# Designing an antibody Fv against a GFA family protein

The target, a GFA family protein from Pseudomonadota: MTLEGGCQCGAVRYRISGRPFHLTLCHCEICRRVSGAPAVAWFSVAVAAFSILQGSPQRYRSSETATRSFCANCGTQLTFKADDLDEIDVTTCSLDSPDPMPPEDQTFVRSRLGWFQGLDRLPEHDGARTTALVTTASAALSLRDGADSAPSSI

The starting Fv: VH: QVQLVQSGAEVKKPGSSVKVSCKASGYTFDRLTISWVRQAPGQGLEYLGYILFNYDYTNYNDKFKGRVTITADKSTSTAYMELSSLRSEDTAVYYCARNIILLSGKIVFVWGQGTMVTVSS VL: DVVMTQSPLSLPVTLGQPASISCRSSQSLLDSLGDTQLYWFQQRPGQSPRRLIYKASTRDSGVPDRFSGSGSGTDFTLKISRVEAEDVGVYYCMQRVQLNRTFGQGTKLEIK

This is the structural model for those sequences.
């Protein structure tokens, strides 16, 4: 089984040549801060199944026992590696095709943002804020004033 | 206190198989490897393979591929190494070893006490 | 396979004096993540091996500071600043850059 991925700008490319495992959505504070996202999806592989095809990711020592890597040009977070373990974690969304790799569990939910639950009930736009809503909420239509009070042009 | 306790010594005939167990106590097996290494009498260390405990992912030294099988049982915190088609050259002490995450967050490497396997007619 | 070559294979040392053990690999032990995958183990007589050093120079927990590791690429050294009686045993280097981990032949440290 072979997967490929890399950073947004193309400077760093990697290959996965082994079976992925531990597909998770991580809510820990470090993951949130280094990515600027409410959670980060990861998968694990044996260290020997991960190889860099192109470029050199920059390293960040995120704790006494672990190092993260990222692209220095575009900032894409790529890997997390604990010292002396035989596995490496890779950001699912840095894969060329991430959609077939959904999380199988969630980790560090004790640090999960309170508003993270209920995201599926938010209004959805098909594209930018100015595009048509995708989701219809029948109960909301019967009980609210018509117009949204906070329109956005971006 | 972290301990890896292995099964007792075995005497085997050529052509048979041996299965050595390695039980951990004092911590969980989650997300860590169990490695197997052997040492023939008076000789150095030789790597056999490893298992990533929770995902049944194994890797074997090519020298032993086809003769060695490494498995794990999470419910009993026990790993196993089975070596088949035994020869006199397989006489050795067999060790399990693993990474342990301490409460401090540091990672240490711990070895079992060893299991002597003697292959003789 | 990566071949690991130790020297000397036998190392008699006077108590209290320094000791130095060399390990060379047939290829670089620098992995794609920027870590040097070189390990040192000690095996006292009649005992299981014990890890001393990982990532070429990082002492494992509980290892006395008289032990130090150094080196990069293909050349590595384990040093004991002052040998004590408890240091008698065989010392092994090991590489973890490839799936098939390999050990050096061992260096037997003895007190003269």
């Amino acid at each position: 089984m072979t997967l490929e991925g890399g950073c947004q700008c193309g400077a760093v490319r990697y290959r996965i040549s082994g079976r992925p495992f531990h597909l998770t959505l991580c809510h820990c504070e470090i993951c949130r801060r280094v990515s600027g996202a409410p959670a980060v999806a990861w998968f694990s592989v044996a260290v020997a199944a991960f190889s860099i095809l192109q470029g050199s990711p920059q390293r960040y020592r995120s704790s006494e026992t672990a190092t993260r890597s990222f692209c220095a040009n575009c900032g894409t977070q790529l890997t997390f590696k604990a010292d002396d373990l035989d596995e490496i974690d890779v950001t699912t969304c840095s894969l060329d095709s991430p959609d077939p790799m959904p999380p199988e569990d969630q980790t560090f939910v004790r640090s999960r943002l309170g508003w993270f639950q209920g995201l599926d009930r938010l209004p959805e736009h098909d594209g930018a804020r100015t595009t048509a809503l995708v989701t219809t909420a029948s109960a909301a239509l019967s009980l609210r004033d018509g117009a949204d009070s906070a329109p956005s042009s971006i | 206190q972290v301990q890896l306790v292995q099964s007792g010594a075995e005497v085997k005939k050529p052509g048979s198989s041996v299965k050595v167990s390695c039980k951990a106590s004092g911590y969980t097996f989650d997300r860590l490897t169990i490695s197997w290494v052997r040492q023939a009498p008076g000789q150095g260390l030789e790597y056999l393979g490893y298992i990533l405990f929770n995902y049944d992912y194994t890797n074997y030294n090519d020298k032993f591929k086809g003769r060695v099988t490494i498995t794990a049982d999470k419910s009993t915190s026990t790993a196993y190494m089975e070596l088949s088609s035994l020869r006199s050259e397989d006489t050795a002490v067999y060790y399990c070893a693993r990474n342990i995450i301490l409460l401090s967050g540091k990672i240490v490497f711990v070895w079992g006490q060893g299991t002597m396997v003697t292959v003789s007619s | 396979d990566v071949v690991m070559t130790q020297s000397p294979l036998s190392l008699p040392v006077t108590l209290g004096q320094p000791a130095s053990i060399s390990c060379r690999s047939s290829q670089s032990l620098l992995d794609s993540l920027g870590d040097t995958q070189l390990y040192w183990f000690q095996q006292r007589p009649g005992q299981s091996p014990r890890r001393l050093i990982y990532k070429a120079s990082t002492r494992d927990s509980g290892v006395p500071d008289r032990f130090s590791g150094s080196g990069s690429g293909t050349d590595f050294t384990l040093k004991i600043s002052r040998v004590e009686a408890e240091d008698v045993g065989v010392y092994y280097c090991m590489q973890r850059v490839q799936l098939n981990r390999t050990f050096g032949q061992g260096t037997k440290l003895e007190i003269k």

The site centred on an acidic target loop, Asp83 through Asp86, faced by basic VL side chains. On one flank, VH met the target's Phe21, His22, Glu87 and Asp89. On the other, CDR-L1 reached the target's Phe50, Arg59 and Ile88.

All structures and all effects on binding were computed rather than measured. Numbering runs sequentially along each chain, not by an antibody scheme. Binder residues are marked VH or VL, and unmarked residues belong to the target.

## 1. VH Leu52 and Asn99

Changing VH leucine 52 to tryptophan and VH asparagine 99 to tyrosine was predicted to weaken binding greatly compared with the start. VH Leu52 had rested against Phe21, while VH Asn99 had hydrogen-bonded to Asp84 and touched Leu85. The variant could not be placed reliably on the target. Crowding by the aromatic rings was plausible, but neither change could be blamed individually.

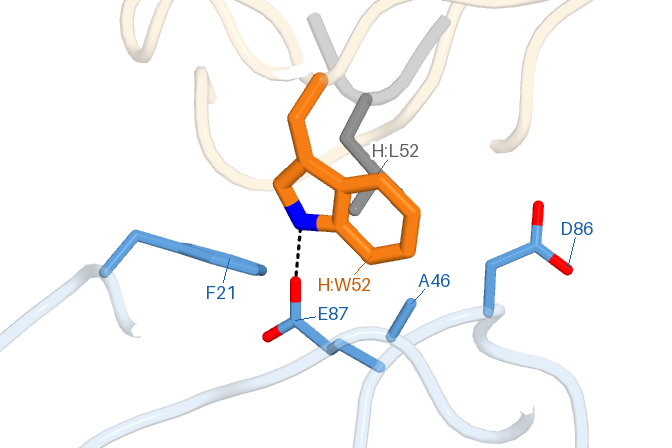
VH leucine 52 to tryptophan, with the old side chain in gray, the new one in orange, and target Phe21, Ala46, Asp86 and Glu87 in blue. Dashes in these pictures mark polar contacts in a single prediction; the text follows the consensus of the predictions, so the two can differ.

## 2. VH Ile107

The VH isoleucine 107 to leucine variant was modelled to bind about as strongly as the start, which remained the current lead. In CDR-H3, isoleucine had only grazed Ala82, Asp83 and Asp84. Leucine settled against Asp83 and Leu85, but the closer fit brought no clear advantage.

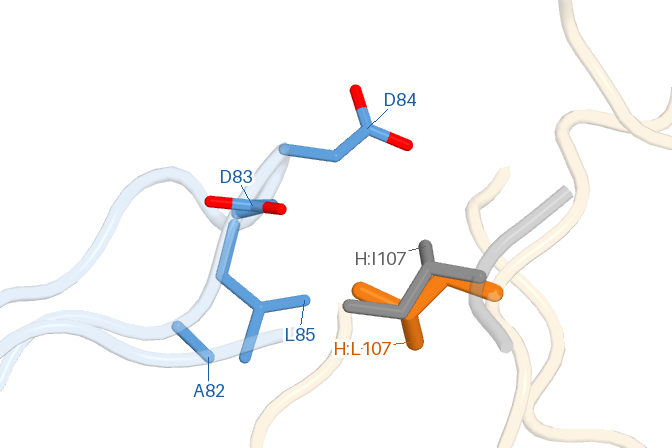
VH isoleucine 107 to leucine, beside target Ala82 through Leu85.

## 3. VH Arg31 and VL Arg96

Against the current lead, VH arginine 31 to threonine with VL arginine 96 to asparagine lost heavily on predicted binding. VH Arg31 had formed salt bridges with Glu87 and Asp89, and VL Arg96 with Asp84 and Asp86. No dependable complex emerged, probably because short, neutral side chains could replace neither the reach nor the charge.

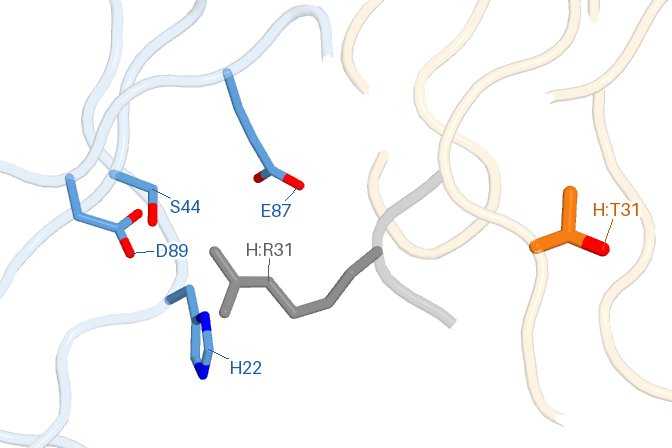
VH arginine 31 to threonine, overlaid on the earlier design's pose, with target His22, Ser44, Glu87 and Asp89.

## 4. VL Leu99

Given VL leucine 99 to glutamate, the design was expected to surpass the current lead in binding, and the change was carried forward. Both side chains lay against Ala48, so the local contacts did not explain the gain. A salt bridge appeared elsewhere, between VH Lys106 and Glu64, and may have contributed.

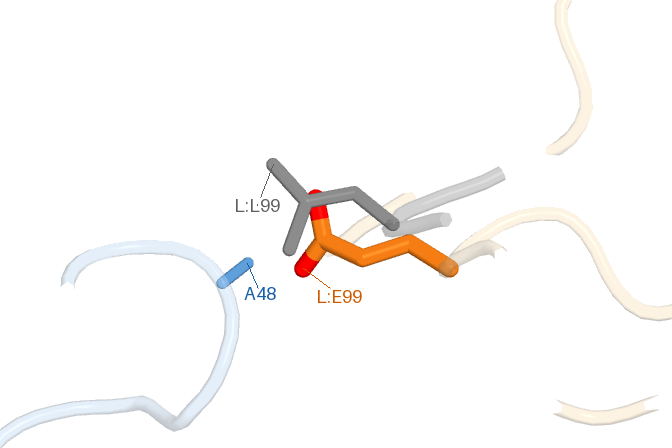
VL leucine 99 to glutamate, next to target Ala48.

## 5. VH Arg31 and Phe53

After VH arginine 31 to lysine and VH phenylalanine 53 to methionine, computed binding was about the same, and neither change was kept. Lysine still touched His22 and Glu87 and paired with Asp89, but gave up the Glu87 salt bridge and a hydrogen bond to Ser44. Retaining the positive charge may have been enough. Neither residue at VH 53 made a lasting target contact.

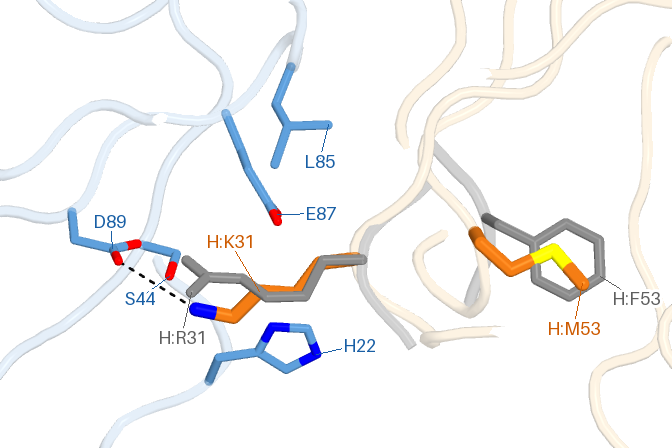
VH arginine 31 to lysine and phenylalanine 53 to methionine, with target His22, Ser44, Glu87 and Asp89.

## 6. VH Leu52, VL Leu33 and VL Arg96

Together, VH leucine 52 to tyrosine, VL leucine 33 to tyrosine and VL arginine 96 to serine sharply weakened predicted binding. VH Leu52 had contacted Ala46 and Asp86, and VL Leu33 had nestled among Phe50, Lys81 and Ile88. The variant's placement was uncertain. Larger rings may have fitted poorly, and serine could not supply the charge that had paired with Asp86.

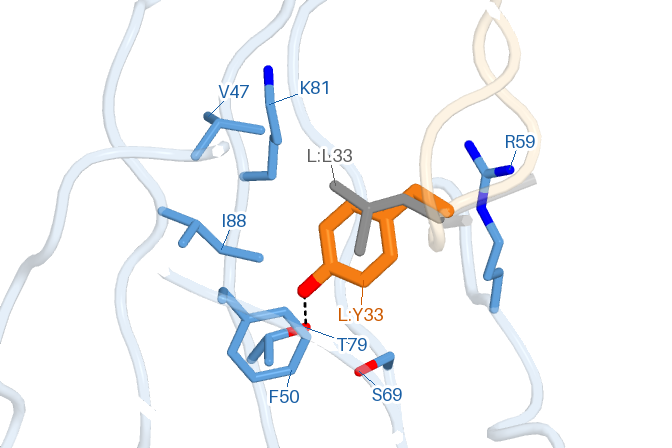
VL leucine 33 to tyrosine, among target residues including Phe50, Arg59, Lys81 and Ile88.

## 7. VL Gly34, Asp35 and Tyr54

The design with VL glycine 34 to phenylalanine, VL aspartate 35 to serine and VL tyrosine 54 to lysine was predicted to bind far less strongly than the current lead. Arg59 had been held by the VL Gly34 backbone and a salt bridge from VL Asp35, while VL Tyr54 had leaned on Asp83. No trustworthy arrangement resulted. Serine removed a complementary charge, and replacing glycine may have strained the loop.

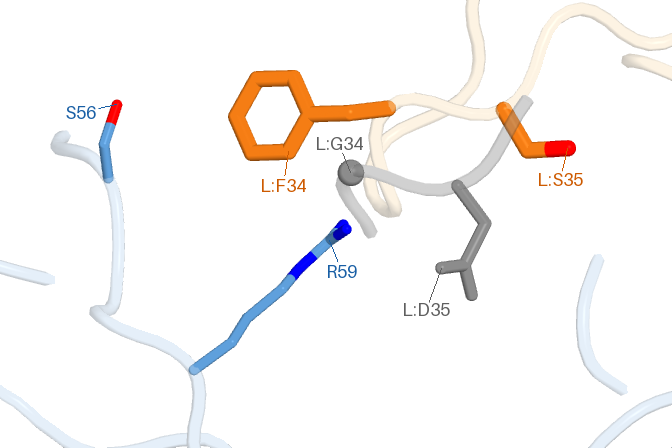
VL glycine 34 to phenylalanine and aspartate 35 to serine, near target Ser56 and Arg59.

## 8. VL Glu99 and Arg101

VL glutamate 99 to aspartate with VL arginine 101 to isoleucine lost to the current lead by a wide margin in modelled binding. VL Glu99 had touched Ala48, and VL Arg101 had formed a salt bridge with Asp86. The new contacts could not be established. Losing that bridge seemed the likelier cause, although the changes were not separated.

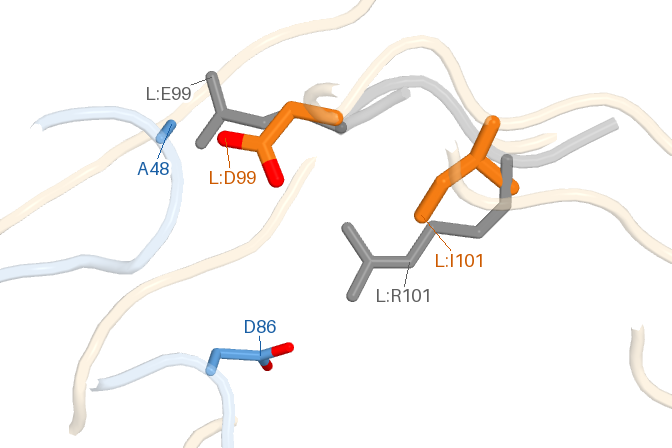
VL glutamate 99 to aspartate and arginine 101 to isoleucine, with target Ala48 and Asp86.

## 9. VH Asn99

With VH asparagine 99 to methionine, the design was expected to roughly equal the current lead in binding, and was not adopted. Asparagine had contacted Leu85, and methionine reached Asp84 as well. Meanwhile, VH Lys106 lost its bridge to Glu64 and VH Ile107 its contact with Leu85, perhaps cancelling any benefit.

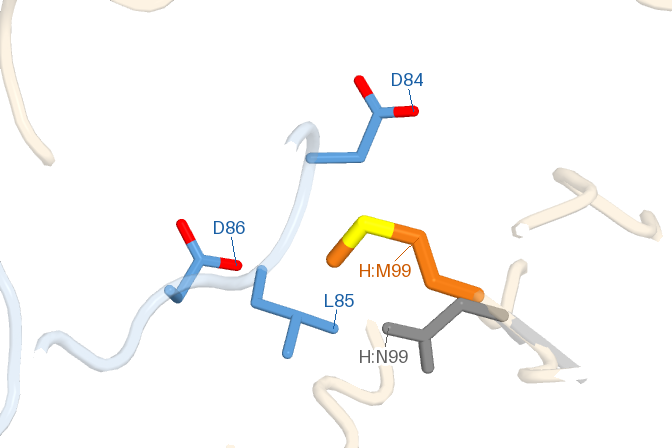
VH asparagine 99 to methionine, beside target Asp84, Leu85 and Asp86.

## 10. VH Lys106, VL Leu33 and VL Arg96

After VH lysine 106 to asparagine, VL leucine 33 to arginine and VL arginine 96 to tyrosine, predicted binding was much weaker. The changes at VH 106 and VL 96 removed charged partners for Glu64 and Asp86, respectively. The one at VL 33 introduced a charge where leucine had met nonpolar Phe50 and Ile88 and positive Lys81. Without a reliable complex, each remained a suspect.

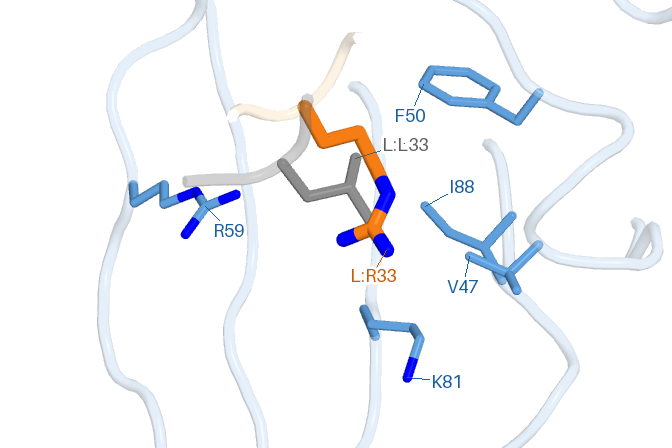
VL leucine 33 to arginine, with target Val47, Phe50, Arg59, Lys81 and Ile88.

## 11. VH Ile100

Changing VH isoleucine 100 to threonine improved computed binding, and this design became the current lead. Neither residue touched the target consistently, so the effect was probably indirect, perhaps through CDR-H3 shape. VH Ile107 traded contact with Leu85 for Thr65 and Asp83, and VH Arg31 picked up Leu85. The bridge from VH Lys106 to Glu64 disappeared, suggesting it was dispensable.

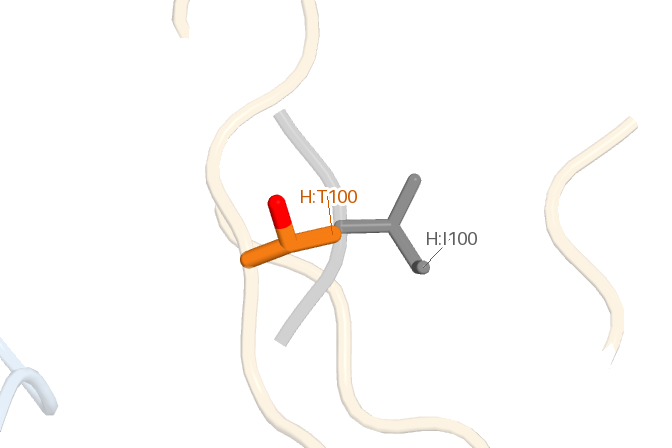
VH isoleucine 100 to threonine, with no target residue near enough to draw.

## 12. VH Leu32, VH Ile107 and VL Arg96

The design combining VH leucine 32 to glutamine, VH isoleucine 107 to leucine and VL arginine 96 to lysine was modelled to bind more strongly than the current lead, and replaced it. VL Lys96 preserved the salt bridges to Asp84 and Asp86, though not the hydrogen bond to the Leu85 backbone. VH Leu107 exchanged contact with Asp84 for the more hydrophobic Leu85, while VH 32 still only brushed Glu87.

Elsewhere, VH Asn99 gained a hydrogen bond to Asp86, and VL Tyr39 closed against Asp84. No single change earned the credit, and VH Leu107 alone had been neutral in an earlier background.

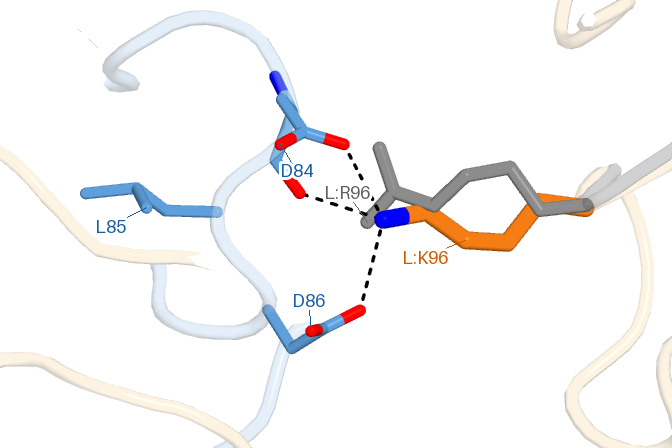
VL arginine 96 to lysine, facing target Asp84, Leu85 and Asp86.

## 13. VL Lys96

Against the current lead, VL lysine 96 to histidine lost on predicted binding, so lysine stayed. Histidine offered a hydrogen bond to Asp86 in place of the salt bridges to Asp84 and Asp86, and VH Asn99 lost its own bond to Asp86. Since histidine is shorter and mostly neutral, this isolated change supported a preference for a long, positive side chain.

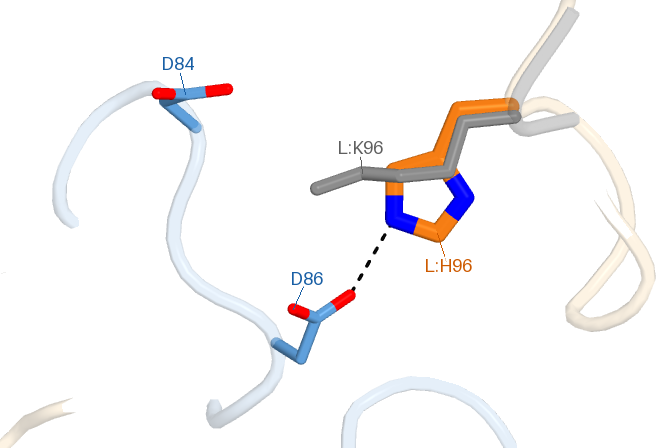
VL lysine 96 to histidine, with target Asp84 and Asp86.

## 14. VH Phe29 and Tyr55

Given VH phenylalanine 29 to tyrosine and VH tyrosine 55 to asparagine, the design was expected to outdo the current lead in binding, and both changes were kept. VH Tyr29 reached Phe108, whereas phenylalanine had made no stable contact. VH Asn55 let go of His22 but stayed against Phe21 and added backbone-mediated hydrogen bonds with Arg19.

VH Asp30 now lay against His22, and VH Asn54 touched Phe21 and hydrogen-bonded to Glu87. The smaller residue may have let CDR-H2 sit closer, though either change could have driven the gain.

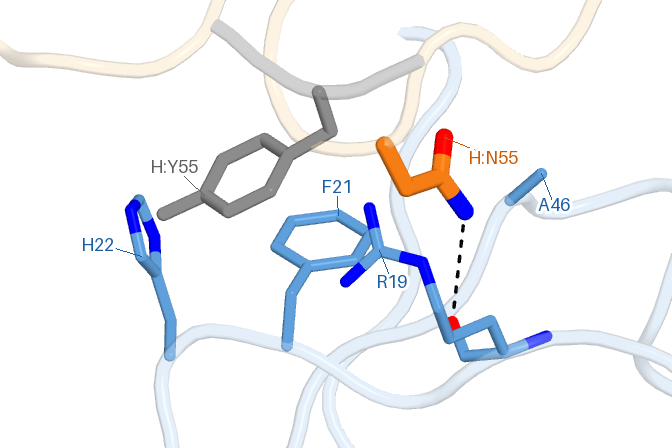
VH tyrosine 55 to asparagine, near target Arg19, Phe21, His22 and Ala46.

## 15. VH Leu107 and VL Leu33

After VH leucine 107 to asparagine and VL leucine 33 to valine, computed binding was far weaker than the current lead's. VH Leu107 had pressed against Thr65, Asp83 and Leu85, whereas asparagine only skimmed the surface. VL Val33 retained Phe50, Ile88 and the backbone bond to Arg59, but lost Lys81. Contacts from VH Asp30 to His22 and VH Tyr57 to Ala48 also vanished. Reduced nonpolar packing was a plausible cause, which new contacts with Ala82 and the Phe50 backbone apparently did not offset.

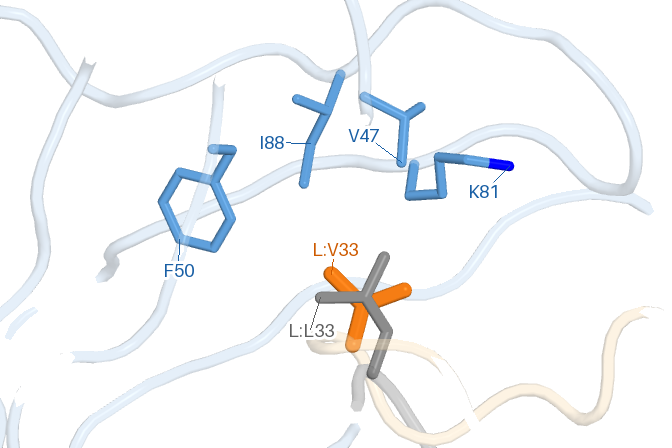
VL leucine 33 to valine, with target Val47, Phe50, Lys81 and Ile88.

## The best design and what the target wants

Design 14 was best overall, with predicted binding far better than the start and a confidently modelled interface. It carried VH Tyr29, Gln32, Asn55, Thr100 and Leu107, plus VL Lys96 and Glu99.

Its sequences: VH: QVQLVQSGAEVKKPGSSVKVSCKASGYTYDRQTISWVRQAPGQGLEYLGYILFNNDYTNYNDKFKGRVTITADKSTSTAYMELSSLRSEDTAVYYCARNTILLSGKLVFVWGQGTMVTVSS VL: DVVMTQSPLSLPVTLGQPASISCRSSQSLLDSLGDTQLYWFQQRPGQSPRRLIYKASTRDSGVPDRFSGSGSGTDFTLKISRVEAEDVGVYYCMQKVQENRTFGQGTKLEIK

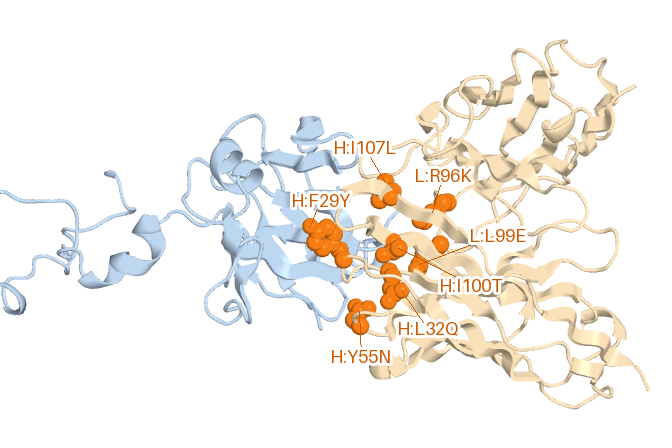
The whole final complex, with the target in pale blue, the binder in pale orange and side chains that differ from the start as orange spheres.

The predictions favored positive charge around the acidic stretch: lysine or arginine at VL 96 for Asp84 and Asp86, VL Arg101 for Asp86, and arginine or lysine at VH 31 for Asp89. VL Arg51 and VL Lys55 also paired with this stretch but were never varied.

Around that core, they favored medium-sized aliphatic residues at VL 33, VH 52 and VH 107, with VL Gly34 and Asp35 holding Arg59. VH Tyr29 and Asn55 helped as a pair, while VL Glu99 and VH Thr100 each helped for less obvious reasons.

They disfavored designs that removed the core's positive charges, disturbed the Arg59 partners, or put bulky, polar or shorter residues at the aliphatic positions. Most of those warnings came from combined changes, so the preference for lysine over histidine at VL 96 had the most direct support.